# Designing a minibinder for phosphoribosylformylglycinamidine synthase

An arginine stands out at this site, its charged tip projecting from a helix among hydrophobic neighbours. It belongs to phosphoribosylformylglycinamidine synthase from Bacteroidota, an enzyme of purine biosynthesis, and our binder is a 90-residue miniprotein. All structures and binding outcomes here are computed rather than measured.

Target sequence: MLYPDHSLRPKMLHNESHKFESAFVNVDIKPNHSVMLSSLAGSRLGIWVAHGEGKFDLPLSEDNYFIPMKYSYSDYPANPNGSAFDAAAICSPDGRHLAMMPHLERAIFPWQWPYYPKKRKSDFFSPWIEAFVNARLWIEKTKGNR

Starting binder: QSSDDAFFELASEALERALSPDYDDDDDVVIMVTIGGDDGAFVLYIIFTRDDIVFFAVYADDDDDEEEEEAREEFARQLDAAIDEYRRRQ

This is the structural model for those sequences.
Amino acid sequence: MLYPDHSLRPKMLHNESHKFESAFVNVDIKPNHSVMLSSLAGSRLGIWVAHGEGKFDLPLSEDNYFIPMKYSYSDYPANPNGSAFDAAAICSPDGRHLAMMPHLERAIFPWQWPYYPKKRKSDFFSPWIEAFVNARLWIEKTKGNR
Amino acid sequence: QSSDDAFFELASEALERALSPDYDDDDDVVIMVTIGGDDGAFVLYIIFTRDDIVFFAVYADDDDDEEEEEAREEFARQLDAAIDEYRRRQ
Repeated sequence: MLYPDHSLRPKMLHNESHKFESAFVNVDIKPNHSVMLSSLAGSRLGIWVAHGEGKFDLPLSEDNYFIPMKYSYSDYPANPNGSAFDAAAICSPDGRHLAMMPHLERAIFPWQWPYYPKKRKSDFFSPWIEAFVNARLWIEKTKGNR
Repeated sequence: QSSDDAFFELASEALERALSPDYDDDDDVVIMVTIGGDDGAFVLYIIFTRDDIVFFAVYADDDDDEEEEEAREEFARQLDAAIDEYRRRQ
């Protein structure tokens, strides 16, 4: 168990609004080591949220966590759940595992977005597809020494 | 209620596992965990393995809907094809 003191364990809580939140919000991808997200660092992207219990409760100071993705603004409804540090995703120390509240799988294709930028109207995929490609490439690279 | 309590425990456990430095000794996987959903009552694992992409949903009440499972399997195939197409275009 990573956190032997029960009060220090990260938890999921009800949204601070006490409402089910269903919205398309902006997130910022921070400099990070996540297998899936590192190549997207510096991006601001749209993503769907759909949850009633989406608040990360992170009792330690921020530097104890690896937070590759944050809601772009702290105020409700831009941070729809009140998560600590505006965290929208957290990754494991080795970068292989990623936990998030937004539904990345619901924003891969432009038609899943409520408004897709006209400048990018020829896209077959949103920028989010790169996260899934990165996961596939990492696995292939790990096998590449065979 | 009791299903809410079970959901919070399940979601908190998934979060703790995602934070573990070596939760799993299997070096061949990348795992994304989406916590919550339209119903607000499940944890969705998206698991990248050597062979495929697996969507695995865990509900607080242990009831899987076979129709939803089939839909997730179809979406996994579509995602796999999308990854291949994206790479082909690069």

That arginine is the target's Arg136, and the binder's second helix lies against it. The binder's first strand pairs with the target strand running from Leu98 to Met100, while its first helix covers the target's Pro10 to His14.

Every swap changes a binder residue. Each variant is built on the parent, the best design so far, and its swaps are kept only if predicted binding improves.

## 1. D38E+D80H+A82G+R87S

On this prediction, D38E+D80H+A82G+R87S would make binding much weaker. The binder loses salt bridges to target Arg106, Arg136 and Glu140, although its new His80 hydrogen-bonds to Arg136. Binder Gly82, lacking a side chain, also gives up snug contact with target Phe109 and Phe125. The losses probably add up, but none is isolated.

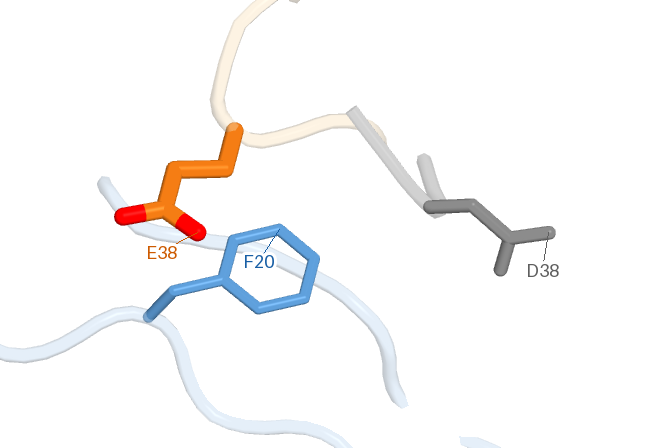
D38E beside target Phe20, with the old binder overlaid on the new pose, showing the old side chain in gray, the new in orange and target residues in blue. Dashes in these pictures mark polar contacts in a single prediction; the text counts only contacts that most of the models share.

## 2. A11M+I35R+F75L+L79T

The A11M+I35R+F75L+L79T variant is predicted to keep its affinity. Binder Arg35 abandons target Met12 and Met101 and sits near the like-charged Arg106. The binder's longer Met11, however, touches both methionines, which may compensate. Binder Leu75 trades target Ile108 and Phe109 for Glu105, while Thr79 still meets target Phe132.

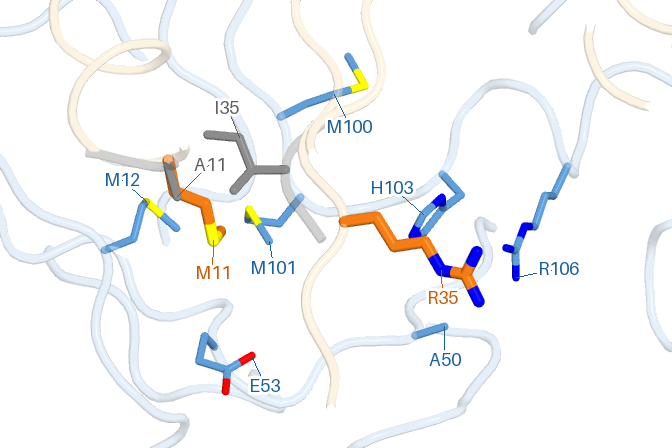
I35R and A11M among target Met12, Met101 and Arg106.

## 3. I46M+I53Y

With I46M+I53Y, predicted binding goes down. Both binder isoleucines only graze the target. Their replacements reach further, Met46 to target Glu105 and Phe132, and Tyr53 to a hydrogen bond with target Arg136. Binder Gly36 loses its backbone hydrogen bond to target His103, but the contacts do not clearly explain the decline.

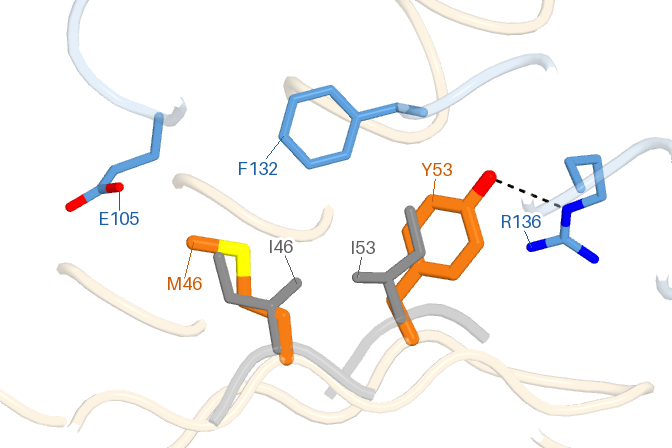
I53Y and I46M with target Glu105, Phe132 and Arg136.

## 4. D26F+E85I

Next to the parent, D26F+E85I is expected to bind about equally well. Binder position 26 holds target Arg96 through its backbone, which phenylalanine can also do. Binder Ile85 rests against target Phe125 as the glutamate did, suggesting that this contact needs only some carbon surface.

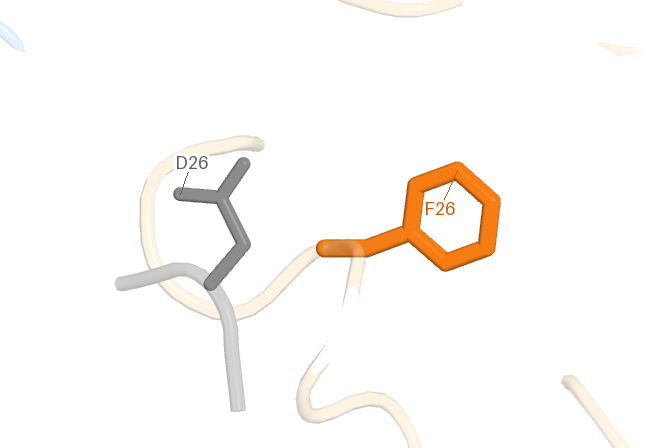
D26F with the old binder overlaid, and no target residue near enough to draw.

## 5. F48K+R50K

F48K+R50K would make binding much weaker, by this prediction. Binder Phe48 sits against target Met36, Phe132 and Ala135, whereas lysine reaches only Ile139. Binder position 50 lets go of target Lys143, and the pose shifts. A charged side chain is probably a poor substitute for a ring on this greasy patch.

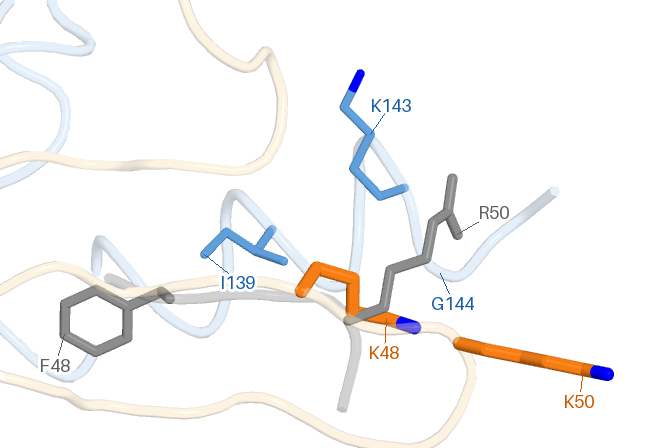
F48K and R50K near target Ile139, Lys143 and Gly144, with the old binder overlaid.

## 6. E16Q+F48M+I53Q+R87F

The E16Q+F48M+I53Q+R87F variant loses affinity in the model. Binder Met48 is hydrophobic yet leaves the phenylalanine's patch, so shape may matter too. Binder Gln16 and Phe87 retain contact but forfeit salt bridges to target Arg9 and Glu140, respectively, and binder Gln53 finds no lasting partner.

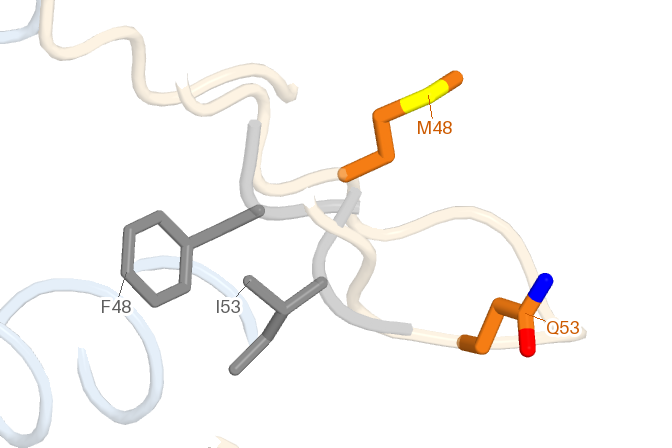
F48M and I53Q with the old binder overlaid, and no target residue within drawing range.

## 7. F7R+A11T+D38E+R89K

For F7R+A11T+D38E+R89K, computed binding stays put. Binder Arg7 only brushes target Glu53, while binder Thr11 and Lys89 preserve contacts with target Met12 and Phe124. D38E again trades the salt bridge to target Arg106 for contact with Phe20, suggesting that variant 1 suffers mainly from its second-helix swaps.

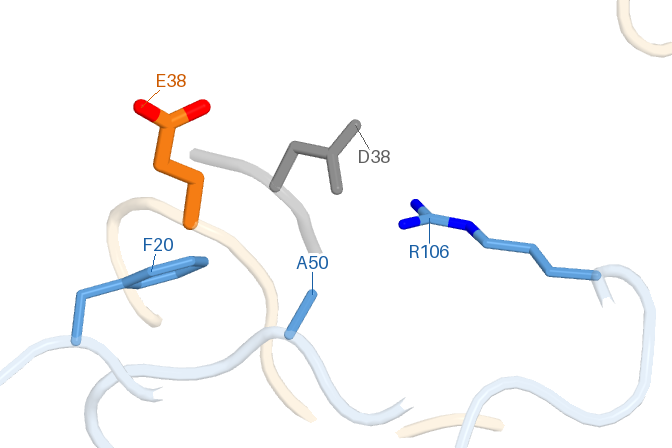
D38E with target Phe20, Ala50 and Arg106.

## 8. V30L+V33I+D80Q+I83W

Compared with the parent, V30L+V33I+D80Q+I83W is predicted to bind worse. On the binder's strand, Leu30 keeps most of its neighbours and Ile33 preserves the backbone pairing. The helix is the likelier cause: binder Gln80 drops the salt bridge to target Arg136, and bulky Trp83 leaves target Phe132 for Leu137 and Glu140.

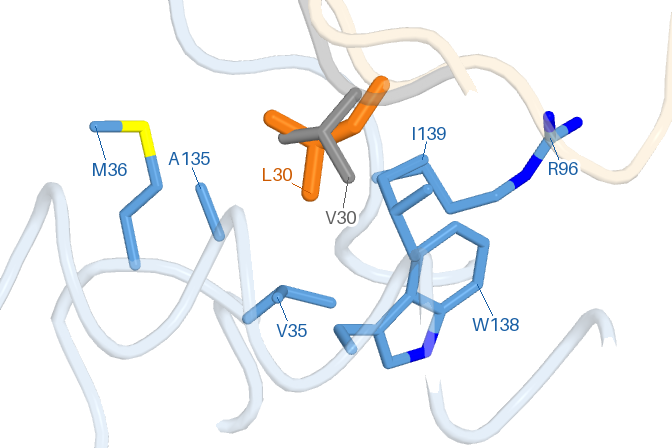
V30L among target Val35, Met36, Arg96, Ala135, Trp138 and Ile139.

## 9. F7I+P21D+D24N+G37V

On this prediction, F7I+P21D+D24N+G37V would leave binding about the same. Binder Asp21 gains a hydrogen bond to the backbone of target Asp94, perhaps offset by their like charges. Binder Ile7 loses target Glu53, and the binder's positions 24 and 37 make little contact before or after.

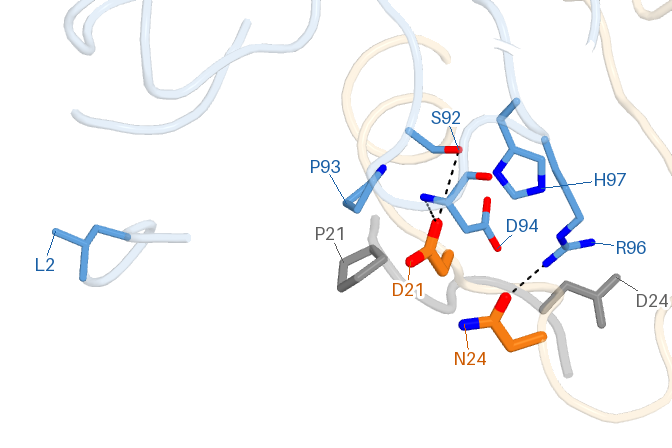
P21D and D24N beside target Ser92, Pro93, Asp94 and Arg96.

## 10. F8M+I83M

The F8M+I83M variant keeps its modelled affinity. Binder Met8 loses target Met12 but retains Leu13, His14 and Glu53. Binder Met83 meets target Phe132, Val133 and Arg136, just as isoleucine does, so a flexible chain appears to fit where tryptophan sits differently. Binder Asp84 loses its salt bridge to target Arg136 without evident cost.

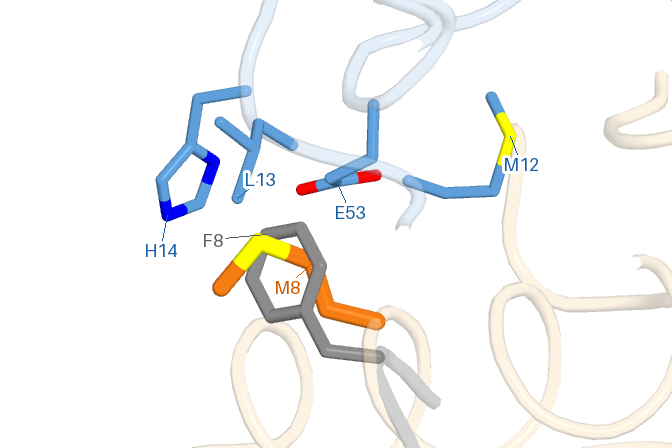
F8M with target Met12, Leu13, His14 and Glu53.

## 11. L19V+D26G+F48Y+Y86K

With L19V+D26G+F48Y+Y86K, expected binding goes down. The binder's shorter Val19 keeps target Ile90 but no longer reaches Pro10 or Tyr65. Binder Gly26 releases target Arg96, and binder Tyr48 loses target Met36. Binder Lys86 keeps the tyrosine's neighbours, though it brings charge to a hydrophobic surface. Any of these could contribute.

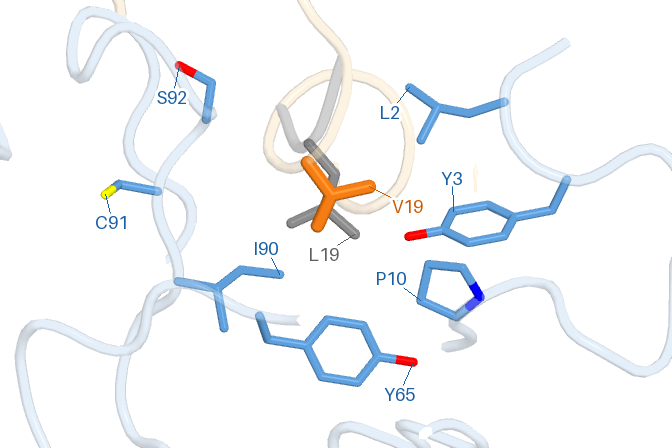
L19V near target Pro10, Tyr65 and Ile90.

## 12. E16Q+D38W

Next to the parent, E16Q+D38W binds about equally well in the model. Both swaps replace salt bridges with other contacts. Binder Gln16 hydrogen-bonds to the backbone of target Pro10, while binder Trp38 spreads over target Trp48, Val49, Ala50 and Arg106 and hydrogen-bonds to Ser22. Covering more surface brings no net gain here.

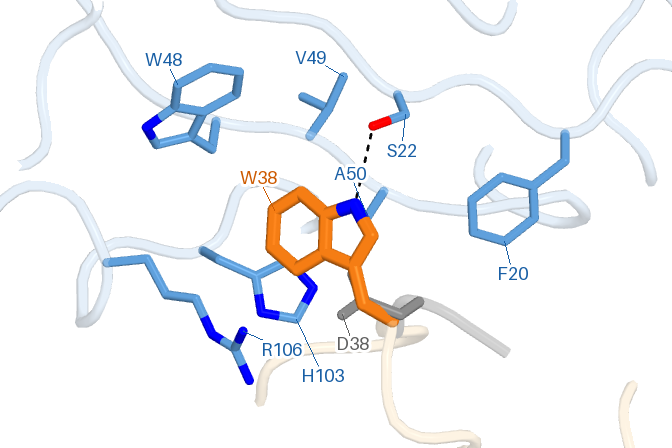
D38W among target Ser22, Trp48, Val49, Ala50 and Arg106.

## 13. T34Y+I35A+D38N+F48Y

T34Y+I35A+D38N+F48Y would make binding weaker, on this prediction. Binder Tyr34 adds hydrogen bonds to target Leu104 and Glu105, but binder Ala35 loses target Met12 and the backbone pairing with Met100. Binder Asn38 gives up target Arg106. Binder Tyr48 keeps the original neighbours, although its hydroxyl may suit them poorly.

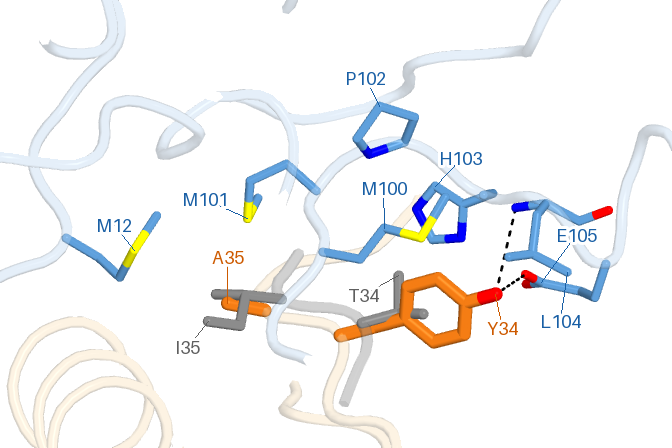
T34Y and I35A along target Met100 to Glu105, with Met12 nearby.

## 14. F7I+D26E

The F7I+D26E variant is computed to keep its affinity. Binder Ile7 touches target Glu53 this time, and binder Glu26 retains the backbone bond to target Arg96. Backbone bonds from binder Ile35 and Gly36 to target Met100 and His103 disappear, so this end of the strand seems to have some slack.

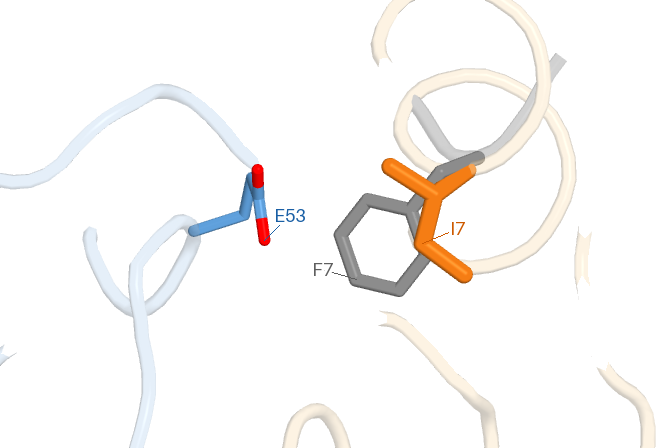
F7I beside target Glu53.

## 15. L19Q+M32F+I35Y+I83R

For L19Q+M32F+I35Y+I83R, predicted binding goes down sharply. The binder cannot be placed reliably, so its new contacts are unknown. In the parent, all these positions meet hydrophobic surface, with binder Met32 tucked among target Met36, Leu98, Met100 and Leu104. Rings may crowd the strand, Gln19 adds polarity, and binder Arg83 could repel target Arg136.

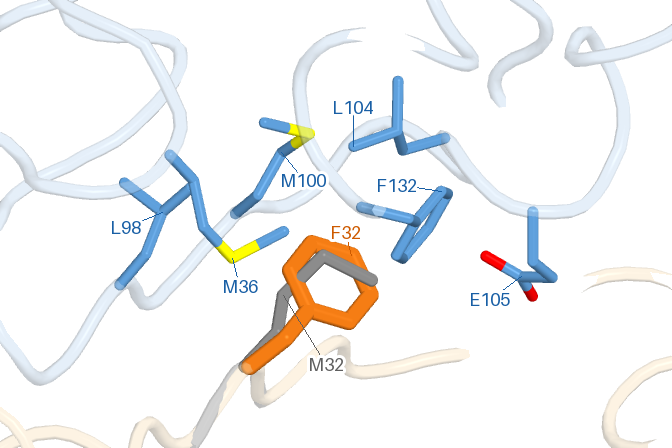
M32F with target Met36, Leu98, Met100, Leu104 and Phe132.

## 16. F8Q+S20N

Compared with the parent, F8Q+S20N is predicted to bind better. Binder Gln8 trades the ring's broad contact for a hydrogen bond to the backbone of target Met12, still touching Leu13. Binder Asn20 reaches further than serine, meeting target Leu2 and hydrogen-bonding to Tyr3. Binder Glu9 also gains a salt bridge to target Arg9. Well-placed amides plausibly suit this edge, though neither is tested alone. This variant becomes the parent.

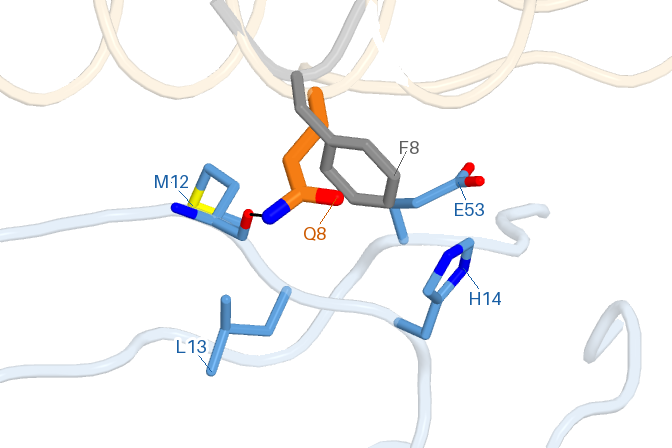
F8Q with target Met12, Leu13, His14 and Glu53.

## 17. F7K+D27K

On this prediction, F7K+D27K would make little difference to binding. Binder Lys7 still lies against target Glu53. Binder Lys27 loses the backbone bond to target Arg96 and brings like charge near it, but binder Pro21 picks up a bond to that arginine, perhaps compensating.

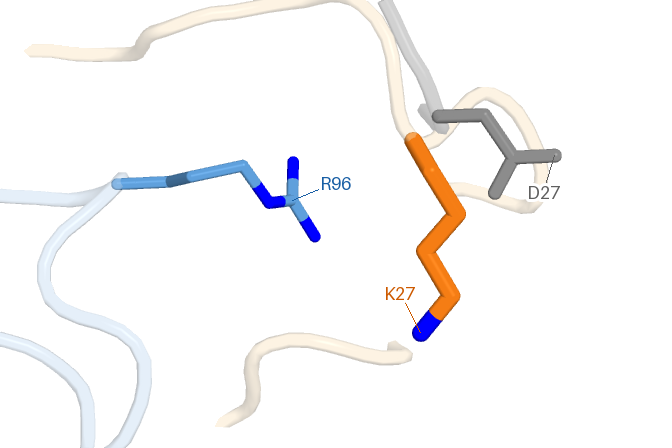
D27K beside target Arg96.

## 18. L15I+V30L

The L15I+V30L variant keeps its predicted affinity. Binder Ile15 retains target Pro10 and Phe56 while losing Lys11 and Met12, and binder Leu30 exchanges target Ile139 for Arg96. Both positions seem to tolerate a modest change of hydrophobic shape.

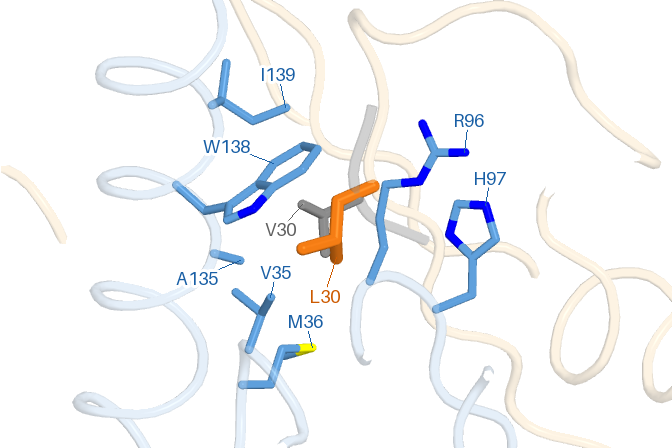
V30L among target Met36, Arg96, Ala135, Trp138 and Ile139.

## 19. A18L+V33I+G36D+D38G

With A18L+V33I+G36D+D38G, predicted binding goes up. Binder Leu18 extends the alanine's contact with target Ala99 to His97 and Leu98, while binder Ile33 keeps the strand pairing. Binder Asp36 lies against target His103 and takes over the Arg106 salt bridge from binder position 38, despite nearby target Glu105. Fuller packing and the relocated charge may both help. These swaps are carried forward.

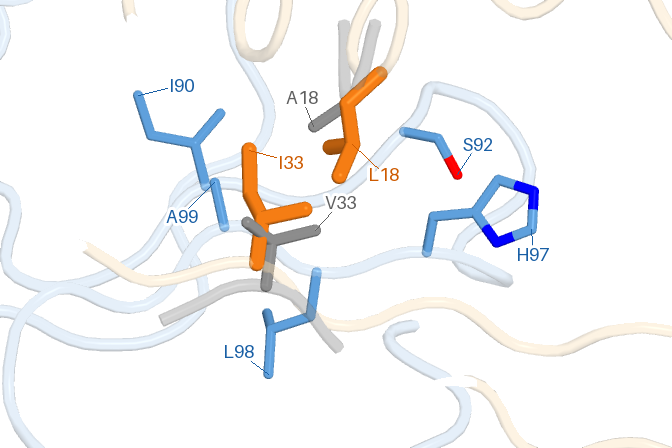
A18L and V33I against target Ile90, Ser92, His97, Leu98 and Ala99.

## The resulting design

Variant 19 is the best overall, carrying F8Q+A18L+S20N+V33I+G36D+D38G. It is predicted to bind far better than the starting binder, with a confidently modelled interface.

Final binder: QSSDDAFQELASEALERLLNPDYDDDDDVVIMITIDGGDGAFVLYIIFTRDDIVFFAVYADDDDDEEEEEAREEFARQLDAAIDEYRRRQ

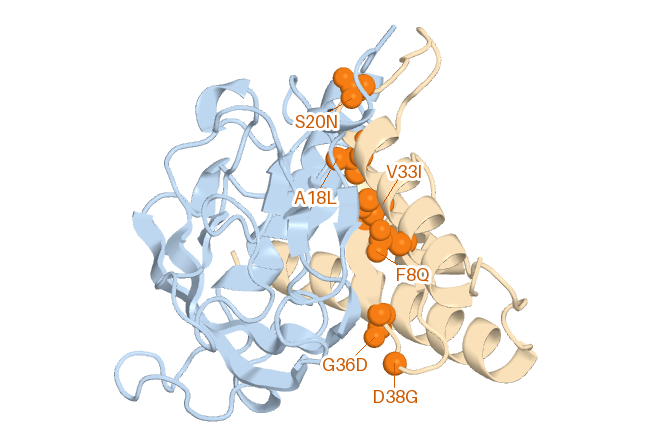
The final complex, with the target pale blue, the binder pale orange and side chains that differ from the start as orange spheres.

## What this target wants

The predictions favor a binder strand that pairs with target Leu98 and Met100 and carries aliphatic side chains at positions 30 to 33 and 35. They favor phenylalanine at binder position 48, against target Met36, Phe132 and Ala135. Every variant replacing it fares worse, although always alongside other swaps.

On the binder's second helix, they favor isoleucine or methionine at 83, with Asp80 and Arg87 pairing with target Arg136 and Glu140. On the first helix, they favor leucines at 18 and 19, with hydrogen-bonding amides at 8 and just beyond the helix at 20. The best design also presents Asp36 to target Arg106, while binder positions 7 and 38 accept varied chemistry.

The models argue against charge or excess bulk on the hydrophobic patches, shortening binder Leu19, and removing the salt bridges made by binder Asp80 and Arg87. Because swaps come in groups, these preferences remain inferences.